A tryptophan, the bulkiest of side chains, sits amid the β-strands that form most of this binding site. The target is an SsgA family sporulation/cell division regulator from Nocardioides, and the binder is a 75-residue minibinder. However plausible they look, the structures and binding effects described here are computed, not measured.

Target sequence: MDARGRSVELPAGLRYDPLDPWAVEIAFGRTGEEVRWLIGRELLMVGRTDPVGEGDVLVSPSIDERGRASVILELCSPSGRLIAQLSTRELTAFLDRTVAAVPPGTEQVDLDRLVAALVSASE

Starting binder: MLEEEERRVLITFWGYENEKELEEKADEFSDEELIEFRLDLMIRMAELYLKRQGEIGVTVEKRGKSYYIYLRGRQ

Folding the sequences together gives this model.
């Protein structure tokens, strides 16, 4: 029986940029005023089935209150701990789209394409 | 660029100073007020990380009103 204020569902966006193919972003807040977590794509993939960690981030499989598969993303810091719980089904659907765009093992930075994208975005 | 909107993510905060205040007042908040309060706490956390950069193994960059929080060891 947890206090209502300790856990809350927040609107969040998942993002993946093939120009930074090793990371997935989770963005909270409004456009232009966001907090973004950049997390290794491989950590999210493996963490659906096995507890894994890198630095202050732990990713592990879990089960939500309805018995459905979930993924726990935990960020530890001296000031506290933040835990995000994501649906495994929804995360997998998103990760499958990233695999279609950049298959694992094919990640690389294309500097010419990165420069072109930056020029287009900087109007 | 791949992007999904309207995903709901369950967020739990542990050990932050405002946790007790929120728990004591949670019945007074509407669902919308609770969401806004928690987003503000995330901004405060990002500001703390930025202030303590180099002490906690987390890299933080502020761009305008947004905060980017990177894992250590990014290439």
């Amino acid at each position: 029986m947890d206090a209502r204020g300790r856990s809350v569902e927040l609107p969040a966006g998942l993002r993946y940029d093939p120009l930074d193919p090793w990371a997935v972003e989770i963005a909270f807040g409004r456009t232009g005023e966001e907090v973004r977590w950049l997390i290794g794509r491989e950590l999210l993939m493996v963490g659906r089935t096995d507890p894994v960690g890198e630095g202050d981030v732990l990713v592990s499989p879990s089960i939500d209150e309805r018995g459905r598969a979930s993924v726990i993303l935990e960020l530890c810091s001296p000031s506290g701990r933040l835990i995000a719980q994501l649906s495994t089904r929804e995360l997998t659907a998103f990760l499958d789209r990233t695999v279609a765009a950049v298959p694992p093992g094919t990640e690389q930075v294309d500097l010419d394409r990165l420069v072109a994208a930056l020029v287009s975005a900087s109007e | 660029m791949l992007e999904e909107e309207e995903r709901r993510v369950l967020i739990t905060f542990w050990g932050y100073e405002n946790e007790k205040e929120l728990e004591e007042k949670a019945d007074e908040f509407s669902d919308e007020e609770l969401i806004e309060f928690r987003l503000d706490l995330m901004i405060r956390m990002a500001e703390l990380y930025l202030k303590r950069q180099g002490e906690i193994g987390v890299t933080v960059e502020k761009r305008g009103k947004s905060y980017y929080i990177y894992l250590r060891g990014r290439q």

Problem: Would G57K make the binder better?

Solution: Probably not; it is predicted to be worse. A flexible glycine in a binder loop becomes a long, charged lysine. Neither version can be placed reliably on the target, so no contact explains the result. The starting design stays.

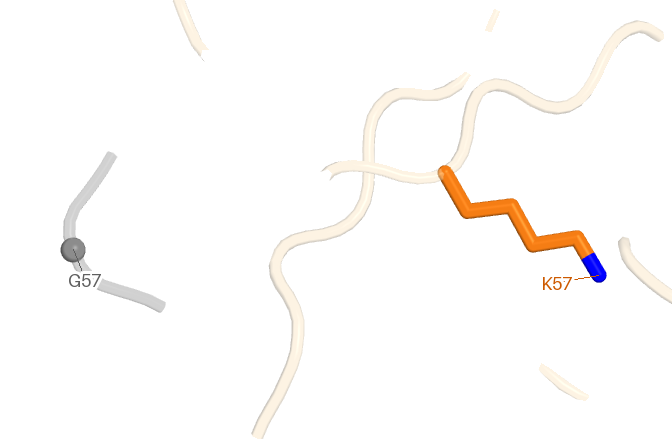
G57K, with the old binder laid onto the new pose, the old side chain gray and the new one orange; target residues, blue in close-ups, are too distant to be drawn here. Each close-up shows one of several predicted models, with close polar atoms joined by dashes; the discussion ignores those that don't recur across predictions.

Problem: With L10F and A46I, does the binder become less sticky toward the target?

Solution: Yes, it is predicted to be less sticky. Both substitutions add hydrophobic bulk, on the binder's first strand and second helix respectively. Its position on the target remains uncertain, so neither can be singled out, and both are dropped.

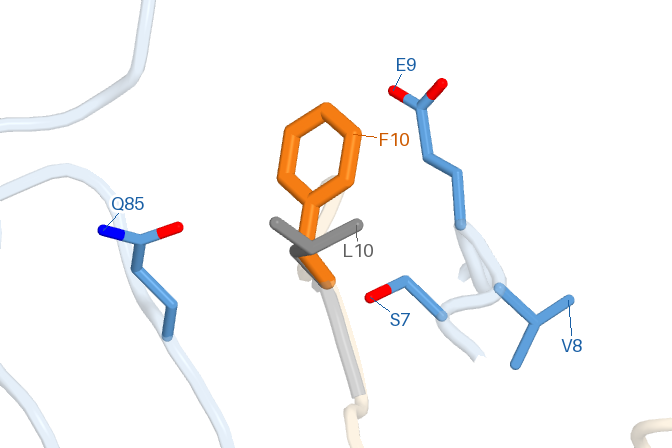
L10F beside target S7, V8, E9 and Q85.

Problem: Does F13L damage the interface between binder and target?

Solution: Yes, predicted binding suffers. An aromatic ring on the binder's first strand gives way to a smaller, branched side chain. Without a dependable model of the complex, the cause is unknown. The binder keeps F13.

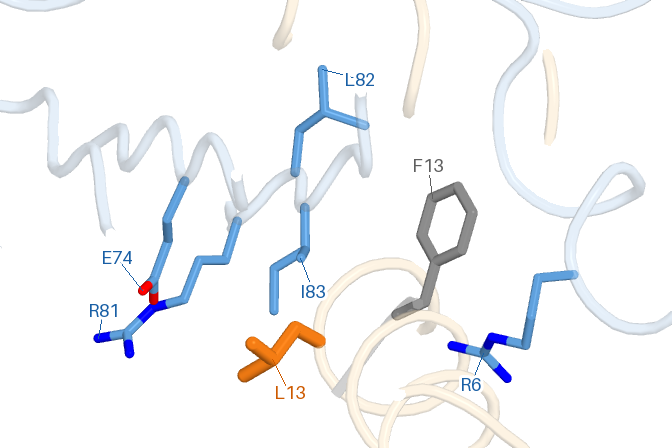
F13L with target R6, R81, L82 and I83.

Problem: After R7K and Y68L, does binding to the target go down?

Solution: Yes, it is predicted to go down. The binder's first strand keeps a positive charge with fewer hydrogen-bond donors, and its third strand loses an aromatic ring. There are no trustworthy contacts to interpret, and neither substitution is kept.

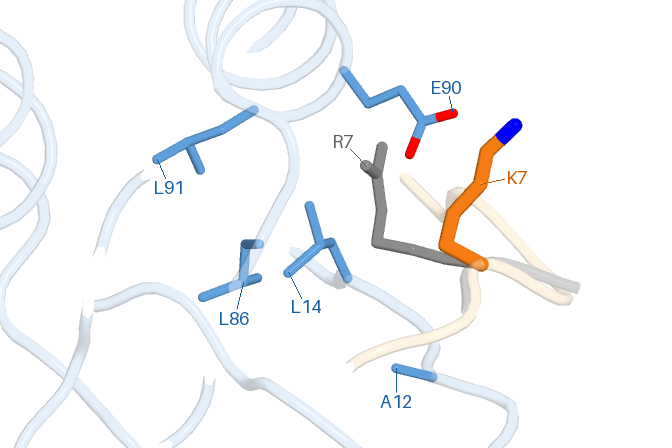
R7K near target A12, L14, L86 and E90.

Problem: Is V9Q harmful or helpful to the complex?

Solution: Harmful, by prediction. Valine generally suits a β-strand better than glutamine, which may matter on the binder's first strand, although neither version docks convincingly. The starting design still stands.

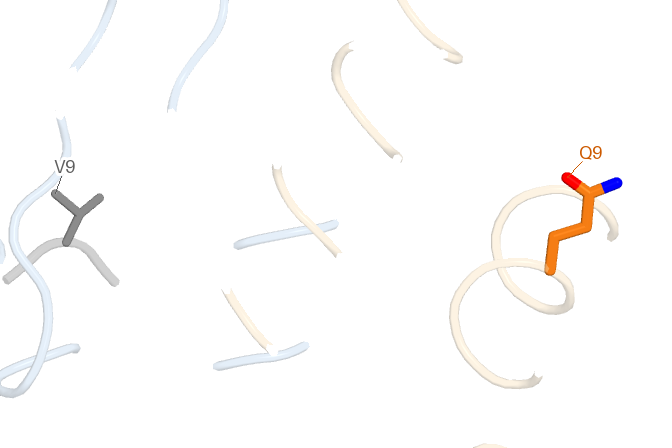
V9Q, with the old binder laid onto the new pose and no target residue near enough to draw.

Problem: Do G15D and I56N reduce how well the binder holds onto the target?

Solution: No, the predicted hold becomes firmer, and the binder now takes up a well-defined position. Its loop residue N56 rests against target D56 and shares a backbone hydrogen bond with it, while D15, on the first strand, only grazes target S79. Asparagine may let the loop bend in a way that isoleucine resists, but the two substitutions cannot be separated. Both enter the best design so far.

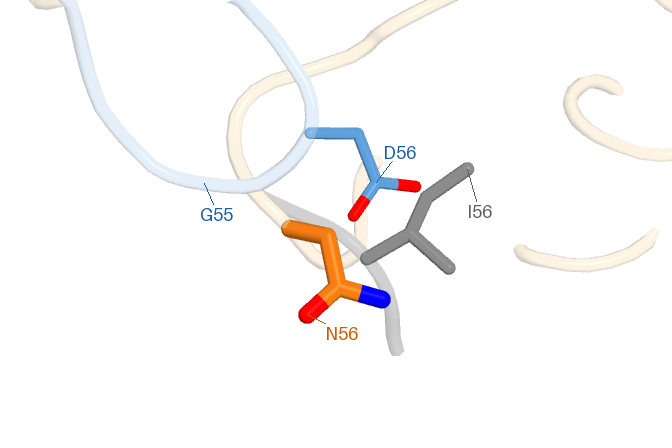
I56N beside target G55 and D56, with the old binder laid onto the new pose.

Problem: Would E5D make the binder better?

Solution: Probably not; predicted binding looks unchanged. Either acid on the binder's first strand just brushes target A12 and G13. Binder R7 loses its contacts with target E90, including a salt bridge, which suggests that this pairing is dispensable here. The binder keeps E5.

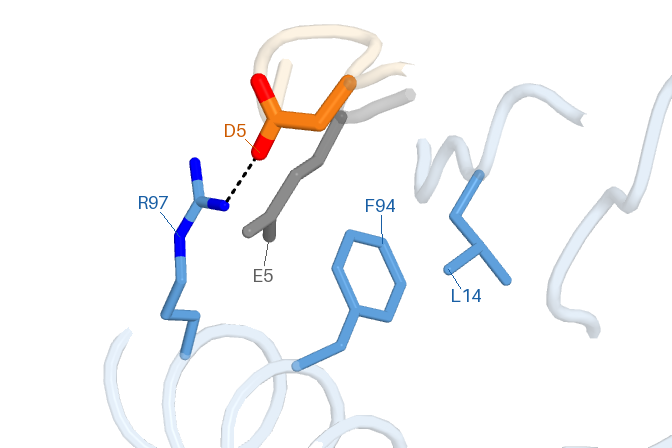
E5D with target L14, F94 and R97.

Problem: With V9Q and L48S, does the binder become less sticky toward the target?

Solution: Yes, it is predicted to be far less sticky, and it can no longer be placed reliably. Binder V9 pairs its backbone with target L10 and nestles among target A12, F28, A84 and L86, a greasy pocket ill suited to a polar amide. Binder L48, on the second helix, only skims target S79. V9Q is the likelier cause, since it also fares worse alone, though serine could weaken the helix. Both are dropped.

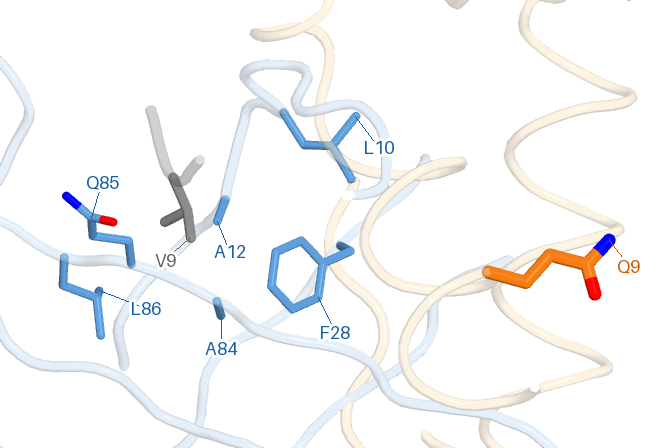
V9Q among target L10, A12, F28, A84 and L86, with the variant laid onto the earlier design's pose.

Problem: Does I43R damage the interface?

Solution: No, it is predicted to benefit binding. On the binder's second helix, I43 scarcely reaches target V35, and R43 lightly meets both V35 and E33. Elsewhere, binder M45 gains contact with target R81, and binder R7 loses a hydrogen bond to target E90. A positive charge may suit the nearby acidic E33, but no salt bridge appears, so the contacts explain little. R43 joins the best design so far.

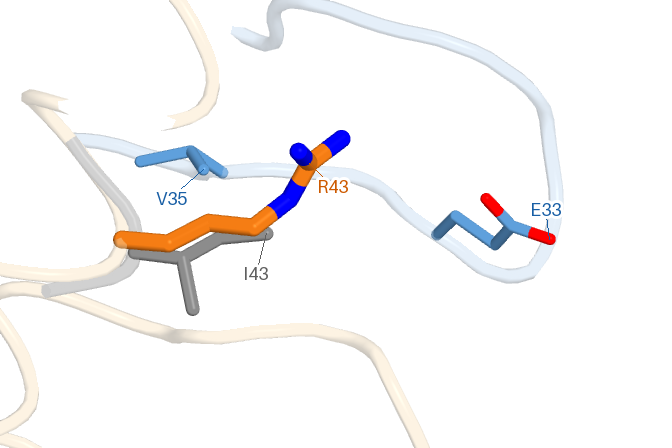
I43R near target E33 and V35.

Problem: After R38A, does binding to the target go down?

Solution: No, predicted binding goes up sharply. R38, on the binder's second helix, hydrogen-bonds to the backbone of target R6 but lies against hydrophobic target V8 and L10. A38 makes only glancing contact with target L10 and L82, while binder E4, E6 and I11 gain packing against target L14, P11 and L82 respectively. Removing a bulky charge from a nonpolar surface probably lets the first strand settle closer. A38 is carried forward.

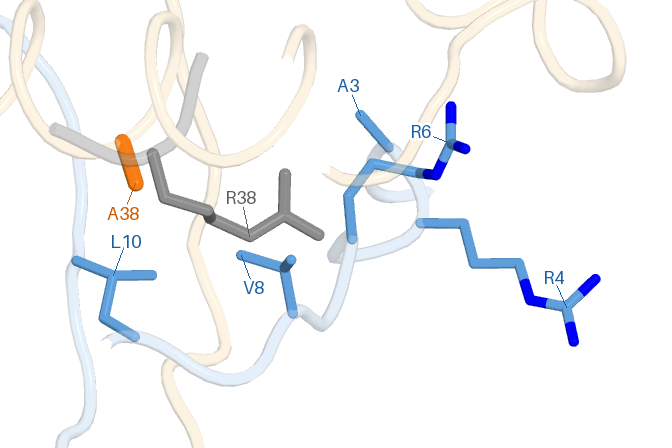
R38A with target R6, V8 and L10.

Problem: Are M1L and E17M harmful or helpful to the complex?

Solution: Neither; the prediction is roughly neutral. At the binder's tip, L1 keeps methionine's contact with target D17 and adds target R15. In a binder loop, M17 gives up glutamate's hydrogen bond to target S79. Binder Y16 gains contact with target P78 while other contacts disappear, so gains and losses may cancel. Neither substitution is kept.

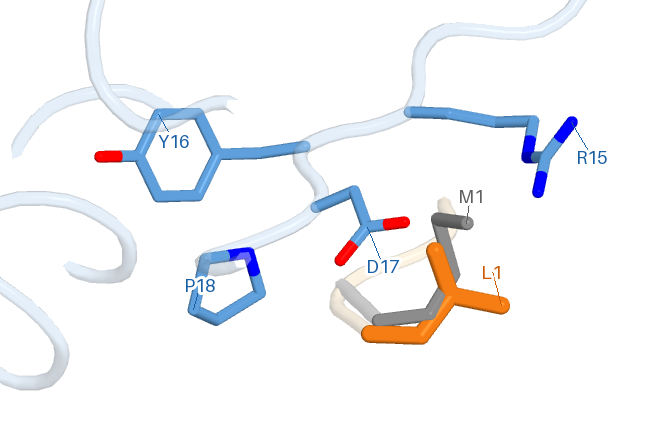
M1L beside target R15, Y16, D17 and P18.

Problem: Do L10E and E19K reduce how well the binder holds onto the target?

Solution: No, the predicted hold is about the same. Binder position 10 keeps its backbone hydrogen bond with target Q85, although the new glutamate sits near the like charge of target E65. On the binder's first helix, K19 loses the contact that E19 makes with target A3. Position 10 seems to work mainly through its backbone, which could explain the tolerance. The best design so far is unchanged.

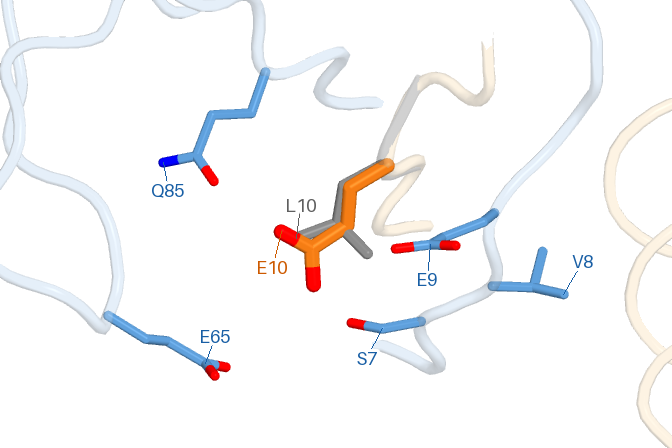
L10E with target V8, E9, E65 and Q85.

Problem: Would I11V make the binder better?

Solution: Probably not; computed binding stays much the same. Valine, one carbon smaller, preserves the first strand's backbone pairing with target V8 and its packing against target L10, L82 and A84. It no longer reaches target F28, and binder E36 loses a salt bridge with target R30. The remaining hydrophobic contact appears sufficient, but the binder keeps I11.

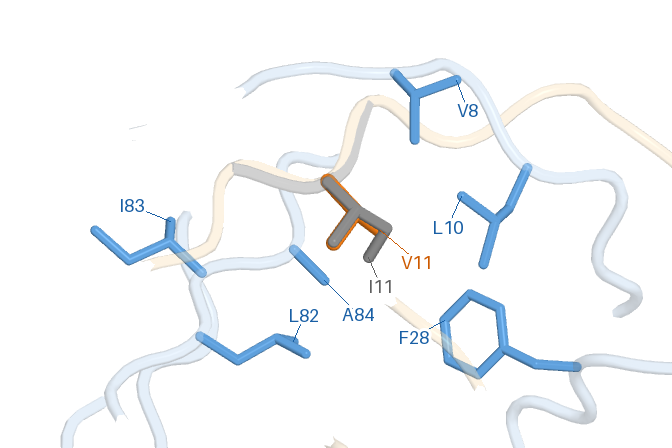
I11V among target V8, L10, F28, L82 and A84.

Problem: With E4S and K65D, does the binder become less sticky toward the target?

Solution: Yes, it is expected to be less sticky. On the first strand, S4 retains glutamate's contacts with target L14 and F94 and adds a hydrogen bond to the L14 backbone. Binder loop residue K65 leans on target E33, whereas D65 has no lasting contact, perhaps because the acids repel. Binder V9 and L39 also lose packing against target A84 and L10 respectively. New hydrogen bonds elsewhere apparently fail to compensate. Either substitution could be responsible, and both are dropped.

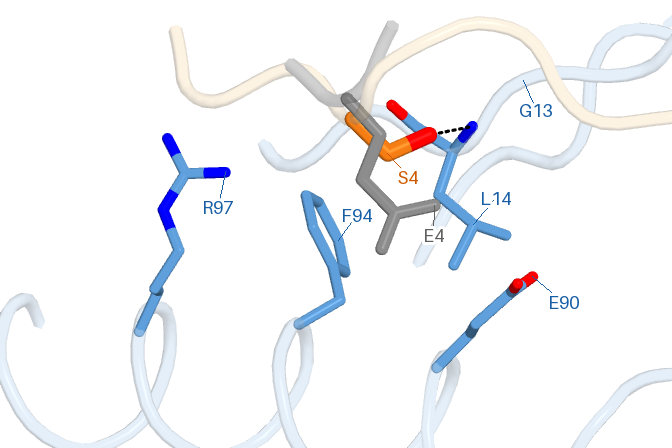
E4S near target G13, L14, F94 and R97.

Problem: Do T12W and S66R damage the interface?

Solution: No, predicted binding holds. On the first strand, W12 keeps the backbone pairing with target I83 but replaces threonine's hydrogen bond to target S7 with packing. On the third strand, R66 trades serine's hydrogen bonds to target G32 and E34 for a salt bridge with E34, while approaching positively charged target R36. These exchanges seem to balance, and neither substitution is carried forward.

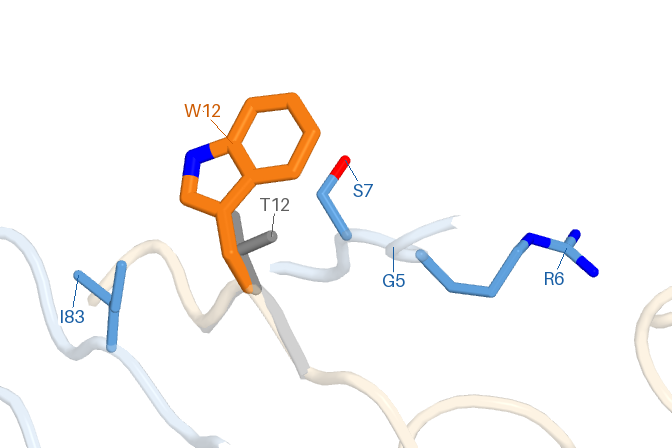
T12W with target G5, R6, S7 and I83.

Problem: After M42V and L48Y, does binding to the target go down?

Solution: Yes, modelled binding goes down. Both positions lie on the binder's second helix. M42 reaches target F28, V35, W37 and L82, but the shorter valine misses both aromatic rings, and binder L39 also loses target F28. Y48 rests on target P78, as L48 does. Poorer filling of the hydrophobic patch is the likely reason, although M42V is not tested alone. Both are dropped.

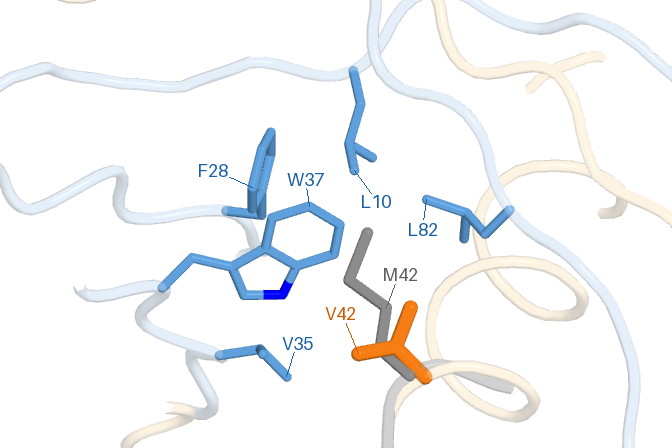
M42V facing target F28, V35, W37 and L82.

Problem: Are E3L and E17R harmful or helpful to the complex?

Solution: Helpful, by prediction. On the first strand, E3 forms a salt bridge with target R15, whereas L3 tucks against target Y16, F94, R97 and T98. The end of the strand appears to slide by one residue: L3 takes over backbone pairing with target Y16 from binder L2, binder E4 inherits the salt bridge, and binder E5 pairs with target L14. In the loop, R17 loses glutamate's hydrogen bond to target S79. Burying leucine plausibly drives the gain, though its effect is not isolated. Both substitutions are kept.

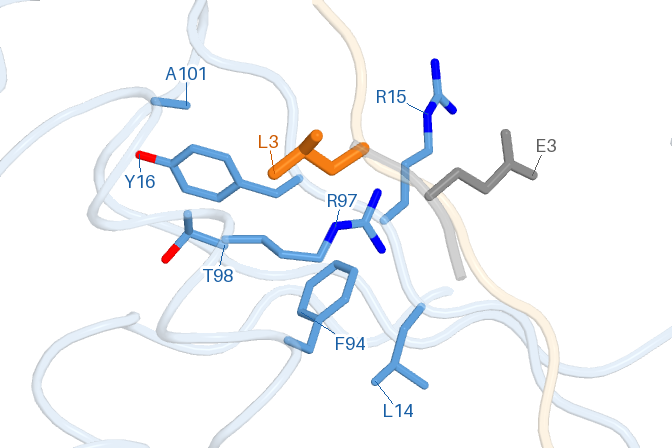
E3L with target R15, Y16, F94, R97 and T98.

The best design overall carries E3L, G15D, E17R, R38A, I43R and I56N. It is predicted to bind far better than the starting design, with a confidently modelled interface.

Its sequence: MLLEEERRVLITFWDYRNEKELEEKADEFSDEELIEFALDLMRRMAELYLKRQGENGVTVEKRGKSYYIYLRGRQ

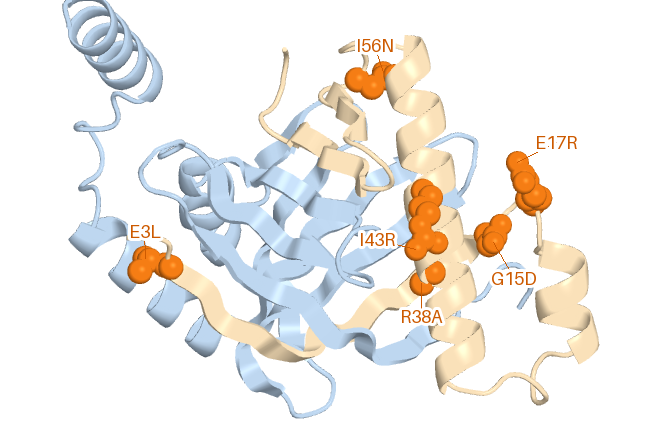
The whole final complex, with the target pale blue, the binder pale orange and the side chains that differ from the start as orange spheres.

The predictions favor a binder that pairs its strands with the target's and fills the space between with nonpolar side chains. The binder's first strand bonds to the target backbone along R6 to Y16 and R81 to Q85, and its third strand does so along E34 to G40. Within that frame, they favor a hydrophobic valine at binder position 9, isoleucine or valine at 11, a long methionine at 42 to reach target F28 and W37, and a small alanine at 38. Arginine is preferred to isoleucine at binder position 43. Leucine at 3 and asparagine at 56 also look useful, though each is supported only alongside another substitution. Binder positions 1, 5, 10, 12, 19 and 66 tolerate the replacements tried in a well-docked design.

The predictions argue against a bulky, charged side chain at binder position 38 and a polar one at 9. Less certainly, they also argue against shortening binder M42, removing the ring of binder F13, or placing an acid at binder position 65, beside target E33.